The site on this target, a BrnT family toxin, poses a problem of mixed chemistry. An exposed strand edge offers backbone hydrogen bonds, the hydrophobic side chains beside it need covering, and acidic residues line the rim. A binder has to accommodate all of these at once. The structures and effects on binding described here come from a prediction model, not from laboratory tests.

Target sequence: MIFEWNEAKRERVLTERGIDFLDLAASLFDGRAVITMPSRRGDEERFITIGLIEGRSFALVWVRRDEAIRLITARRARDGEERTYRTVHG

Starting minibinder, 94 residues: KKLTKEELKEKFKKFIEKFKKRFSGDKINIDKLYFKIKITPYNPSSDTFVVIFTASFKTGDTVKGVAIAFNVDKNGEIDEKVFDKFEKLIKYLQ

The predicted pose of the binder on its target:
């Protein structure tokens, strides 16, 4: 799996939210149970991937590129997103 | 042959030095290209580590990052063909 990102954005998300979205992406795409939902705005098709890391739920926002996944941002999952995850994966 | 996390780190560190040579001598500014490796904690469910090779480089006023992440078992085998795509992406984003 190949990732790309803006480093200043990674640093901001890490500083403001305590989440390193590269580490999160590597964990969420390691074969563990996740859900991925599209999020369309205009011409850009975004995706939100929800998964559990050490009992806590996270949301990773990304877009598809030809050769990589572009990492946009990350946060804790919202209550509805966590419920959707648990419905699908128990 | 089973490798510890430390032996895997050393193996991939040597591979990074080899991989850097793919960027020497051309139009790529190697002084602005930084590599690092991270190995996640062992996952007993899959019997694997996740290895993350990161490249960071400056283009204009922006610092861009790219990484390749893959699962490895304790044998630590590297399929170097997956790095052809990674090399191409670094060169494209420069």
């Amino acid at each position: 799996m190949i990732f790309e990102w803006n480093e200043a954005k990674r640093e901001r998300v890490l500083t403001e939210r305590g989440i390193d979205f590269l580490d999160l992406a590597a964990s969420l795409f390691d074969g563990r149970a996740v859900i991925t939902m599209p999020s369309r705005r205009g011409d850009e098709e975004r995706f939100i991937t929800i998964g559990l890391i050490e009992g806590r739920s996270f949301a990773l926002v990304w877009v598809r590129r030809d050769e990589a996944i572009r990492l946009i941002t990350a946060r804790r999952a919202r209550d509805g997103e966590e419920r959707t995850y648990r419905t699908v994966h128990g | 042959k089973k490798l510890t996390k430390e032996e895997l780190k050393e193996k991939f560190k040597k591979f990074i030095e080899k991989f850097k040579k793919r960027f020497s001598g051309d139009k790529i500014n190697i002084d602005k290209l930084y590599f690092k490796i991270k190995i996640t904690p062992y996952n007993p469910s899959s019997d694997t580590f996740v290895v993350i090779f990161t490249a960071s480089f400056k283009t204009g006023d922006t610092v861009k990052g790219v990484a390749i992440a893959f699962n490895v078992d304790k044998n630590g085998e590297i399929d170097e063909k997956v790095f052809d795509k990674f090399e191409k992406l670094i060169k494209y984003l420069q």

Initially, the binder's third strand pairs with the target's first: binder V63, G65, A67 and A69 make backbone hydrogen bonds to target E7, W5, F3 and M1, respectively. From the binder's second strand, I52 rests against target L22 and A26, and T54 against W5. Binder K38 and K85 form salt bridges with target D23 and E67. Each step edits the best design so far and is compared with it.

With T54->F + G65->I + I68->L, the modelled interface deteriorates sharply. Binder T54 and G65 both met the target's W5, and I68 lay against its I2. No reliable pose emerges, so crowding of the tryptophan by two larger side chains is only an inference.

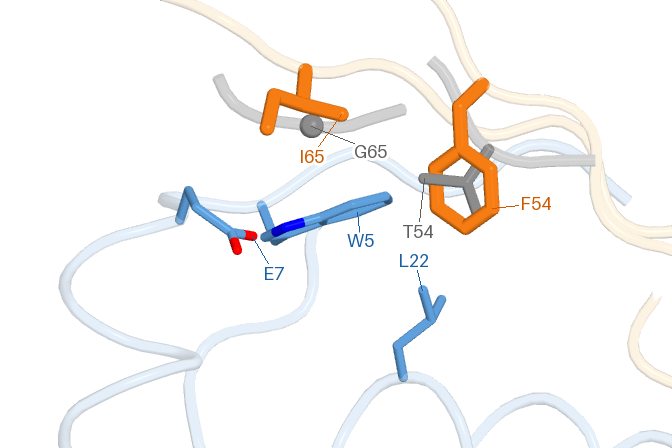
G65->I and T54->F near target W5, E7 and L22, with old side chains gray, new ones orange and target residues blue. In every panel, a dashed line is a polar contact in that particular model; the text counts only contacts that most of the models share.

With T54->S + V63->S + A69->M, the modelled interface improves. Binder M69 keeps the backbone bond to target M1 and extends its side-chain contacts from F3 to M1, A26 and F29, plausibly because a long, flexible chain can cover that hydrophobic patch. Binder S54 only grazes target W5 and L22, while S63 retains the bond to E7. The edits cannot be credited separately, and all are carried forward.

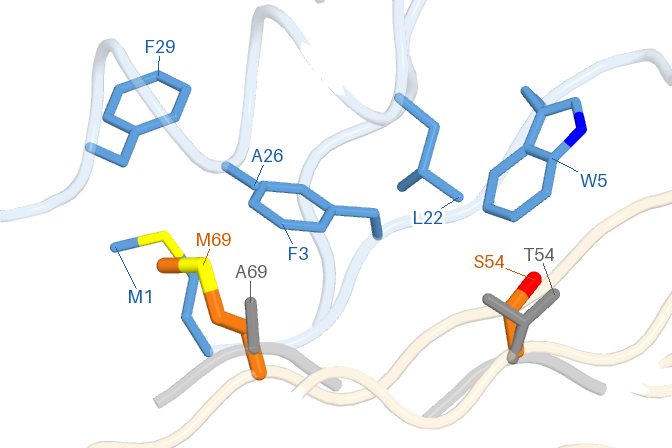
A69->M and T54->S with target M1, F3, W5, L22, A26 and F29.

Y42->L + A67->E ranks far lower. The binder's loop residue Y42 lay against target R32, and A67 sat among target F3, W5 and L22. The model cannot place this variant confidently; burying a carboxylate among those nonpolar groups would probably be costly.

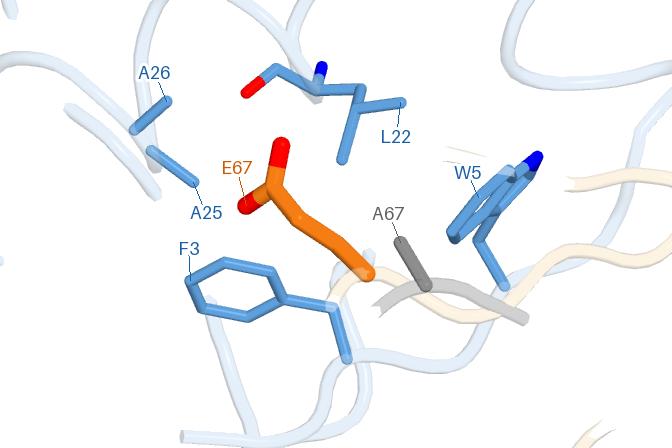
A67->E, laid onto the earlier pose, with target F3, W5 and L22.

P41->V + A67->S is strongly disfavored by the calculation. The binder shifts, and its V41 loses the proline's contact with target R32. Binder S67 still touches target F3 and L22, but the backbone bonds from positions 67 and 65 disappear, suggesting that the strands pair less well.

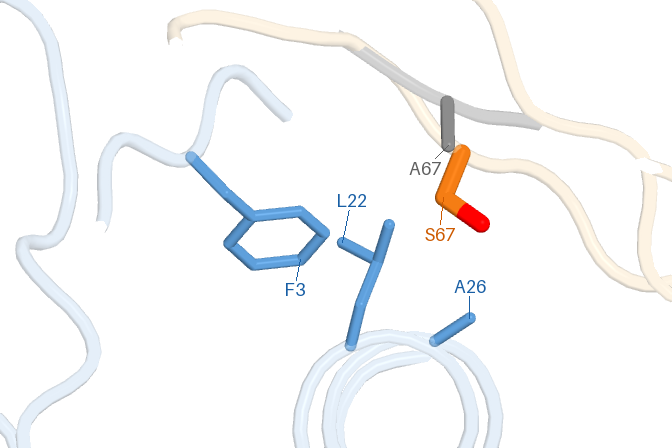
A67->S beside target F3, L22 and A26, with the old binder laid onto the new pose.

Y42->E + V66->I + A67->F is far inferior by the score. Binder E42 leaves target R32, and I66 settles against I2. The strand slips by two residues: binder F67 bonds to target M1 instead of F3, and S63 to W5 instead of E7. The ring reaches the target's helix at A25 and A26, but perhaps fits only out of register.

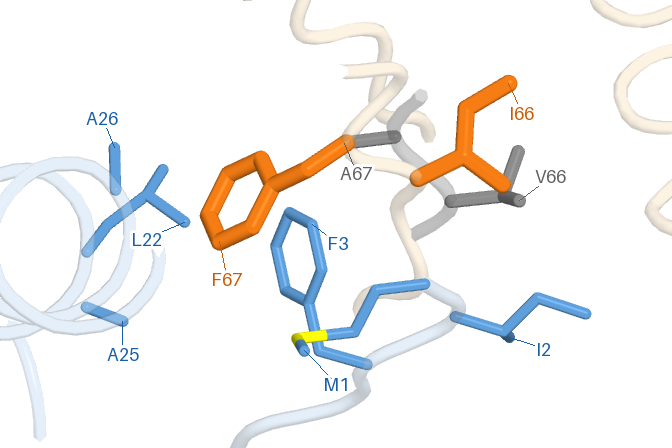
A67->F and V66->I near target M1, I2, F3 and A26, with the old binder laid onto the new pose.

Y42->A + A67->G + M69->R ranks about level, and is not kept. The binder adopts a different pose, without the backbone bonds from 67 and 69, and A42 no longer rests on target R32. Binder R69 hydrogen-bonds to target S27 and forms a salt bridge with E54, though near the positive R32. The tie therefore says little about these edits in the original arrangement.

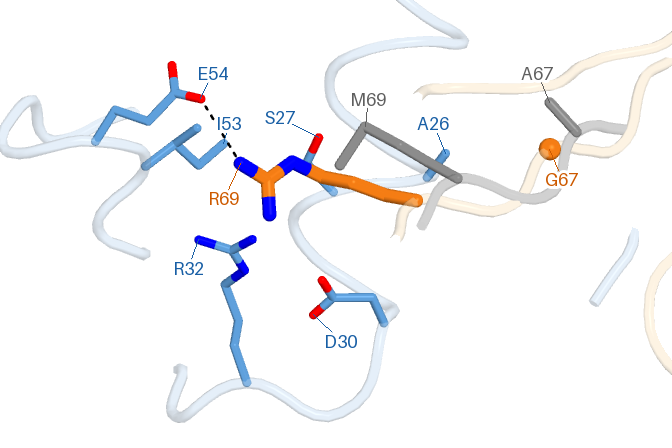
M69->R and A67->G near target S27, R32 and E54, with the old binder laid onto the new pose.

For K38->P + G65->A + A67->E, the modelled interface deteriorates greatly. No dependable pose is found. Proline cannot supply binder K38's hydrogen bond to target S27 and suits strands poorly, while the other edits add a methyl beside target W5 and a charge beside F3. Any could be responsible.

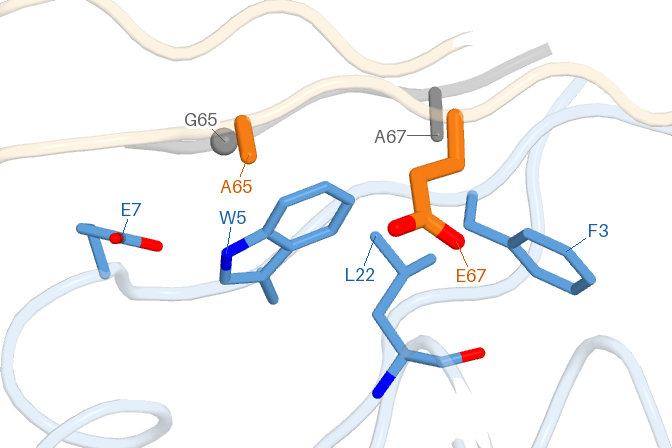
A67->E and G65->A, laid onto the earlier pose, with target F3, W5, E7 and L22.

K64->L + M69->K + L93->E ranks lower. In a different pose, binder L64 meets target I2 and E4, and E93 loses the leucine's slight contact with E4. Binder K69 trades the methionine's hydrophobic patch for a salt bridge with target D30, close to R32, which may be poor compensation.

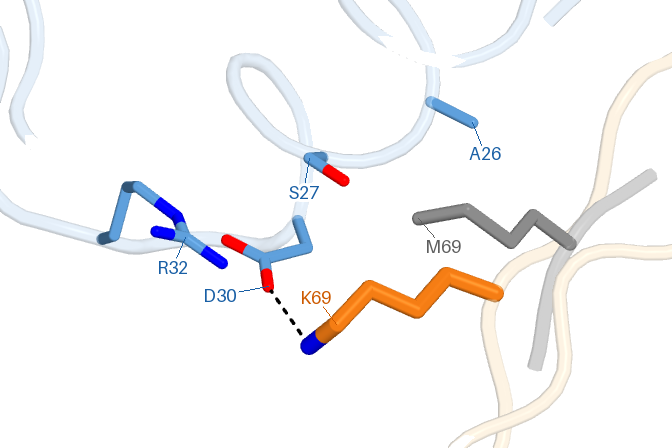
M69->K near target S27, D30 and R32, with the old binder laid onto the new pose.

K36->R + I52->L + S56->T is favored by the calculation. Binder I52 was touching only target A26, whereas L52 also reaches F3 and L22; branching farther from the backbone may suit this surface. Binder T56 stays against target E7, and R36 lacks the lysine's salt bridge to D23. Better packing is a likely but unisolated explanation, and all three edits are carried forward.

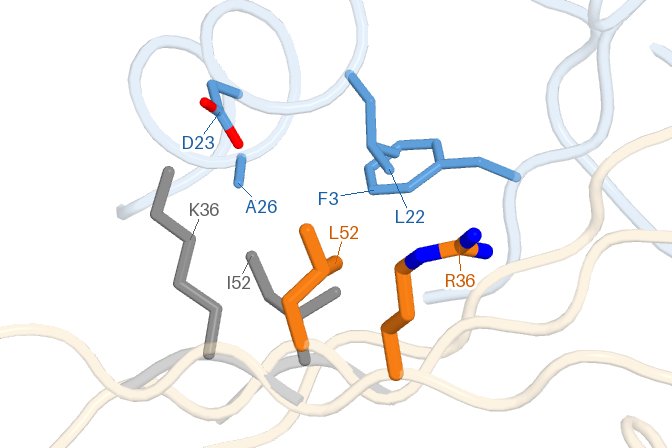
I52->L and K36->R with target F3, L22, D23 and A26.

G65->S + A67->V + M69->L is much inferior by the score. These binder positions bonded to the backbone of target W5, F3 and M1, and the variant has no trustworthy pose. Even modest added bulk at 65 and 67 may hold the strands apart, and leucine may lack methionine's reach.

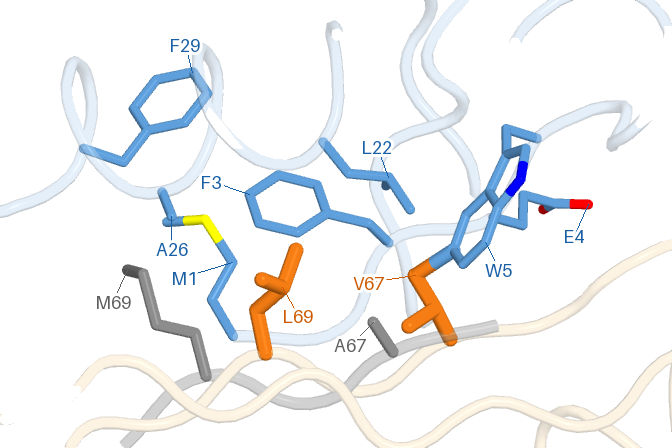
A67->V and M69->L with target M1, F3, W5, A26 and F29.

With V66->F + A67->F + I68->Y, the design ranks much lower. Binder F67 again bonds to target M1 instead of F3, and F66 takes over the contact with I2 that position 68 loses. Binder L52 comes away from target F3 and L22. The repeated slip suggests that the original register has no room for a ring at 67.

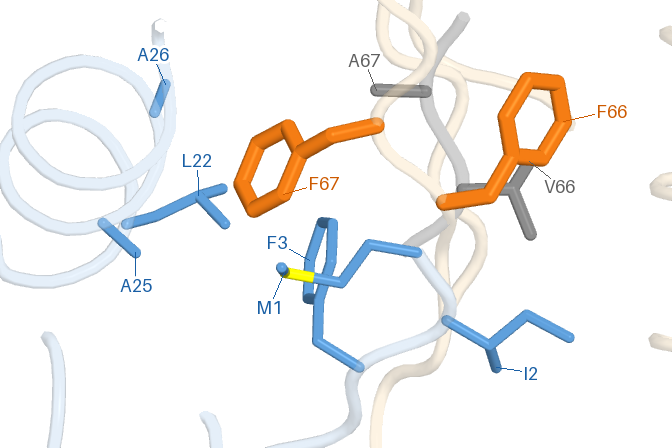
A67->F and V66->F near target M1, I2, F3 and A26, with the old binder laid onto the new pose.

L3->I + N43->S is superior by the score. Neither binder loop position contacts the target steadily, before or after, so direct contacts do not explain the gain. Elsewhere, binder R36 gains a salt bridge to target D23, K38 moves from D23 to S27, and Y42 picks up D30. Both edits are carried forward.

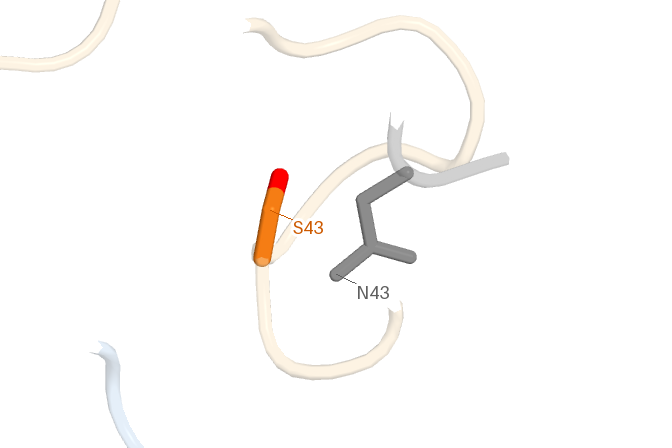
N43->S, with the old binder laid onto the new pose and no target residue close enough to draw.

With R36->Y + G65->R + V66->H, the modelled interface deteriorates markedly. Binder Y36 gives up the salt bridge to target D23. Binder R65 keeps its backbone bond and lies across target W5 and E7, and H66 hydrogen-bonds to E4. However, the pose shifts and binder Y42 leaves target D30 and G31, so the new contacts may come at the expense of overall fit.

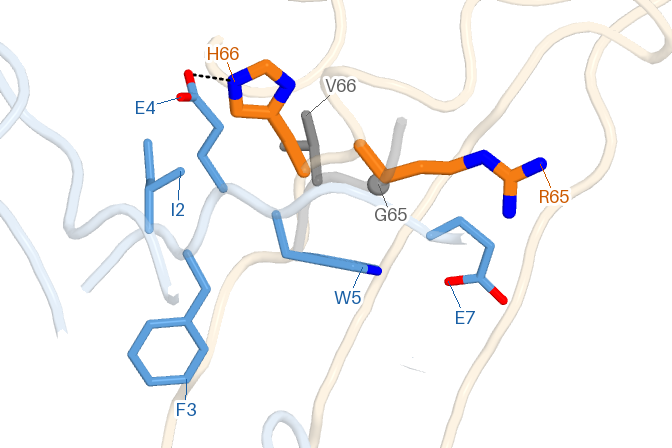
G65->R and V66->H with target E4, W5 and E7.

K38->Q + S54->R + I68->L is disfavored by the calculation. Binder Q38 loses the lysine's hydrogen bond to target S27 and salt bridge to D30. Binder R54 presses on target W5 and L22 but brings its charge near R10, while L68 still covers I2. Poorer charge matching is a reasonable inference.

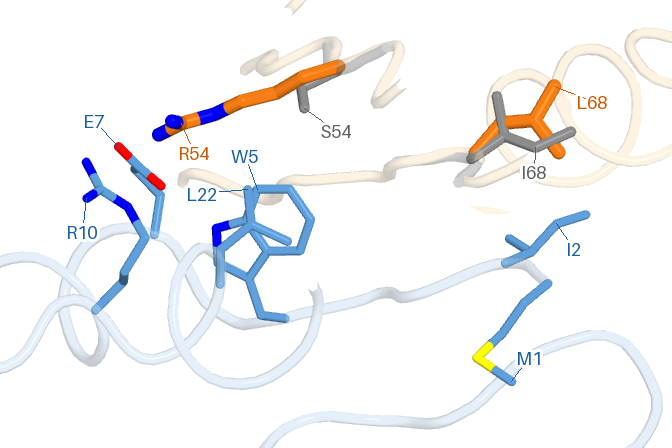
S54->R and I68->L with target I2, W5, R10 and L22.

F57->L + D61->N ranks lower. Neither binder position has a steady target contact in either version, so the cause is unclear. A smaller residue at 57 might alter the binder's own packing; its K38 does lose target S27, and its Y42 loses D30 and G31.

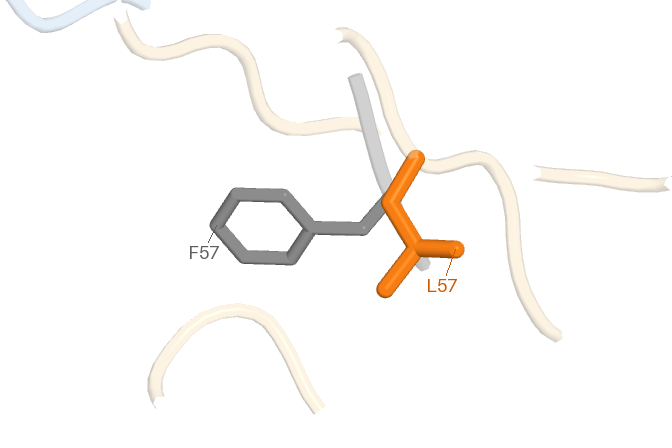
F57->L, with no target residue close enough to draw.

K38->R + S63->G + M69->F is far inferior by the score. Binder R38 keeps the bond to target S27 but not the bridge to D30, and G63 retains only its backbone bond to E7. Binder F69 covers the methionine's patch and also meets target M1 and D30, while Y42 loses D30 and R32. The rigid ring may disturb this end of the interface, though a glycine could also loosen the strand.

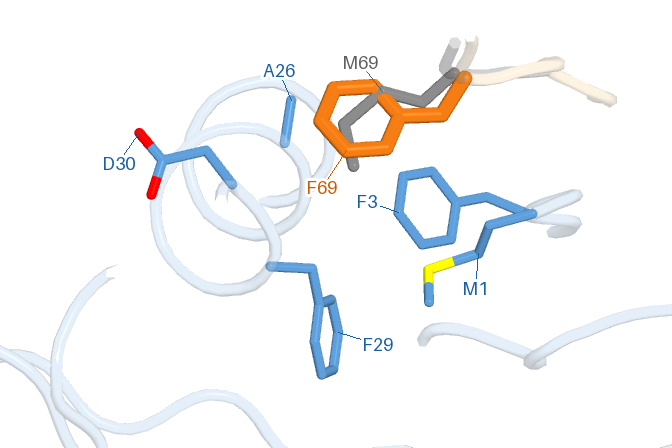
M69->F with target M1, F3, A26, F29 and D30.

Y42->N + A55->V + G65->Y is heavily disfavored by the calculation. Binder N42 barely reaches target D30, where tyrosine covered D30, G31 and R32, and V55 loses a faint contact with W5. Binder Y65 lies on target W5 and E7, but the backbone bonds from 65 and 63 vanish, as if the ring pried the strands apart.

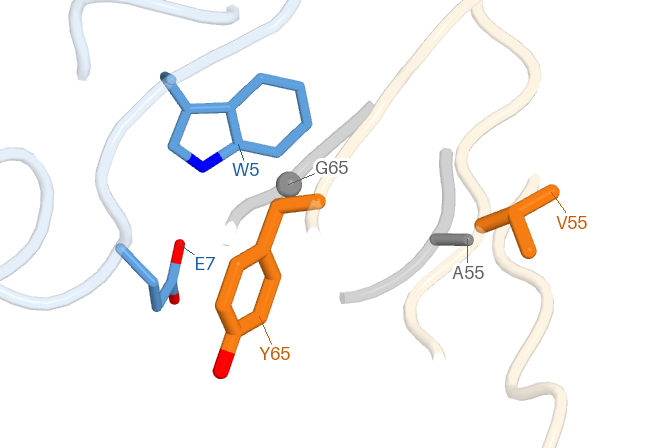
G65->Y and A55->V with target W5 and E7.

The best design overall carries L3->I + K36->R + N43->S + I52->L + T54->S + S56->T + V63->S + A69->M. It ranks far higher than the start, and its interface is predicted with confidence.

Final sequence: KKITKEELKEKFKKFIEKFKKRFSGDKINIDKLYFRIKITPYSPSSDTFVVLFSATFKTGDTSKGVAIMFNVDKNGEIDEKVFDKFEKLIKYLQ

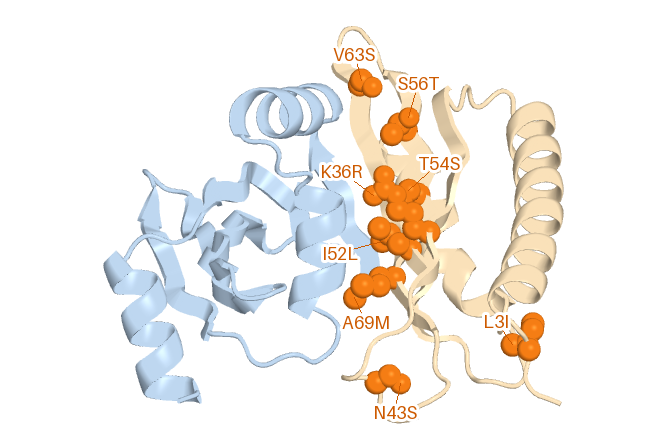
The whole final complex, with the target pale blue, the binder pale orange and the side chains that differ from the start as orange spheres.

The predictions favor, above all, a strand paired in register, with binder positions 63, 65, 67 and 69 bonded to target E7, W5, F3 and M1. They favor glycine at 65 and alanine at 67: every variant with a larger residue at either ranks far lower, although always alongside other edits. Hydrophobic coverage comes from methionine at 69 over target F3, A26 and F29, leucine at 52 over F3, L22 and A26, and isoleucine at 68 against I2. Small polar residues appear to suit 54, 56 and 63.

At the rim, the preferred design places binder R36 by target D23, K38 by S27 and D30, T40 by D30, and Y42 over the loop from D30 to R32. The calculations argue against bulk or buried charge in the middle of the paired strand, against adding positive charge near target R10, and against gaining side-chain contacts at the cost of backbone pairing.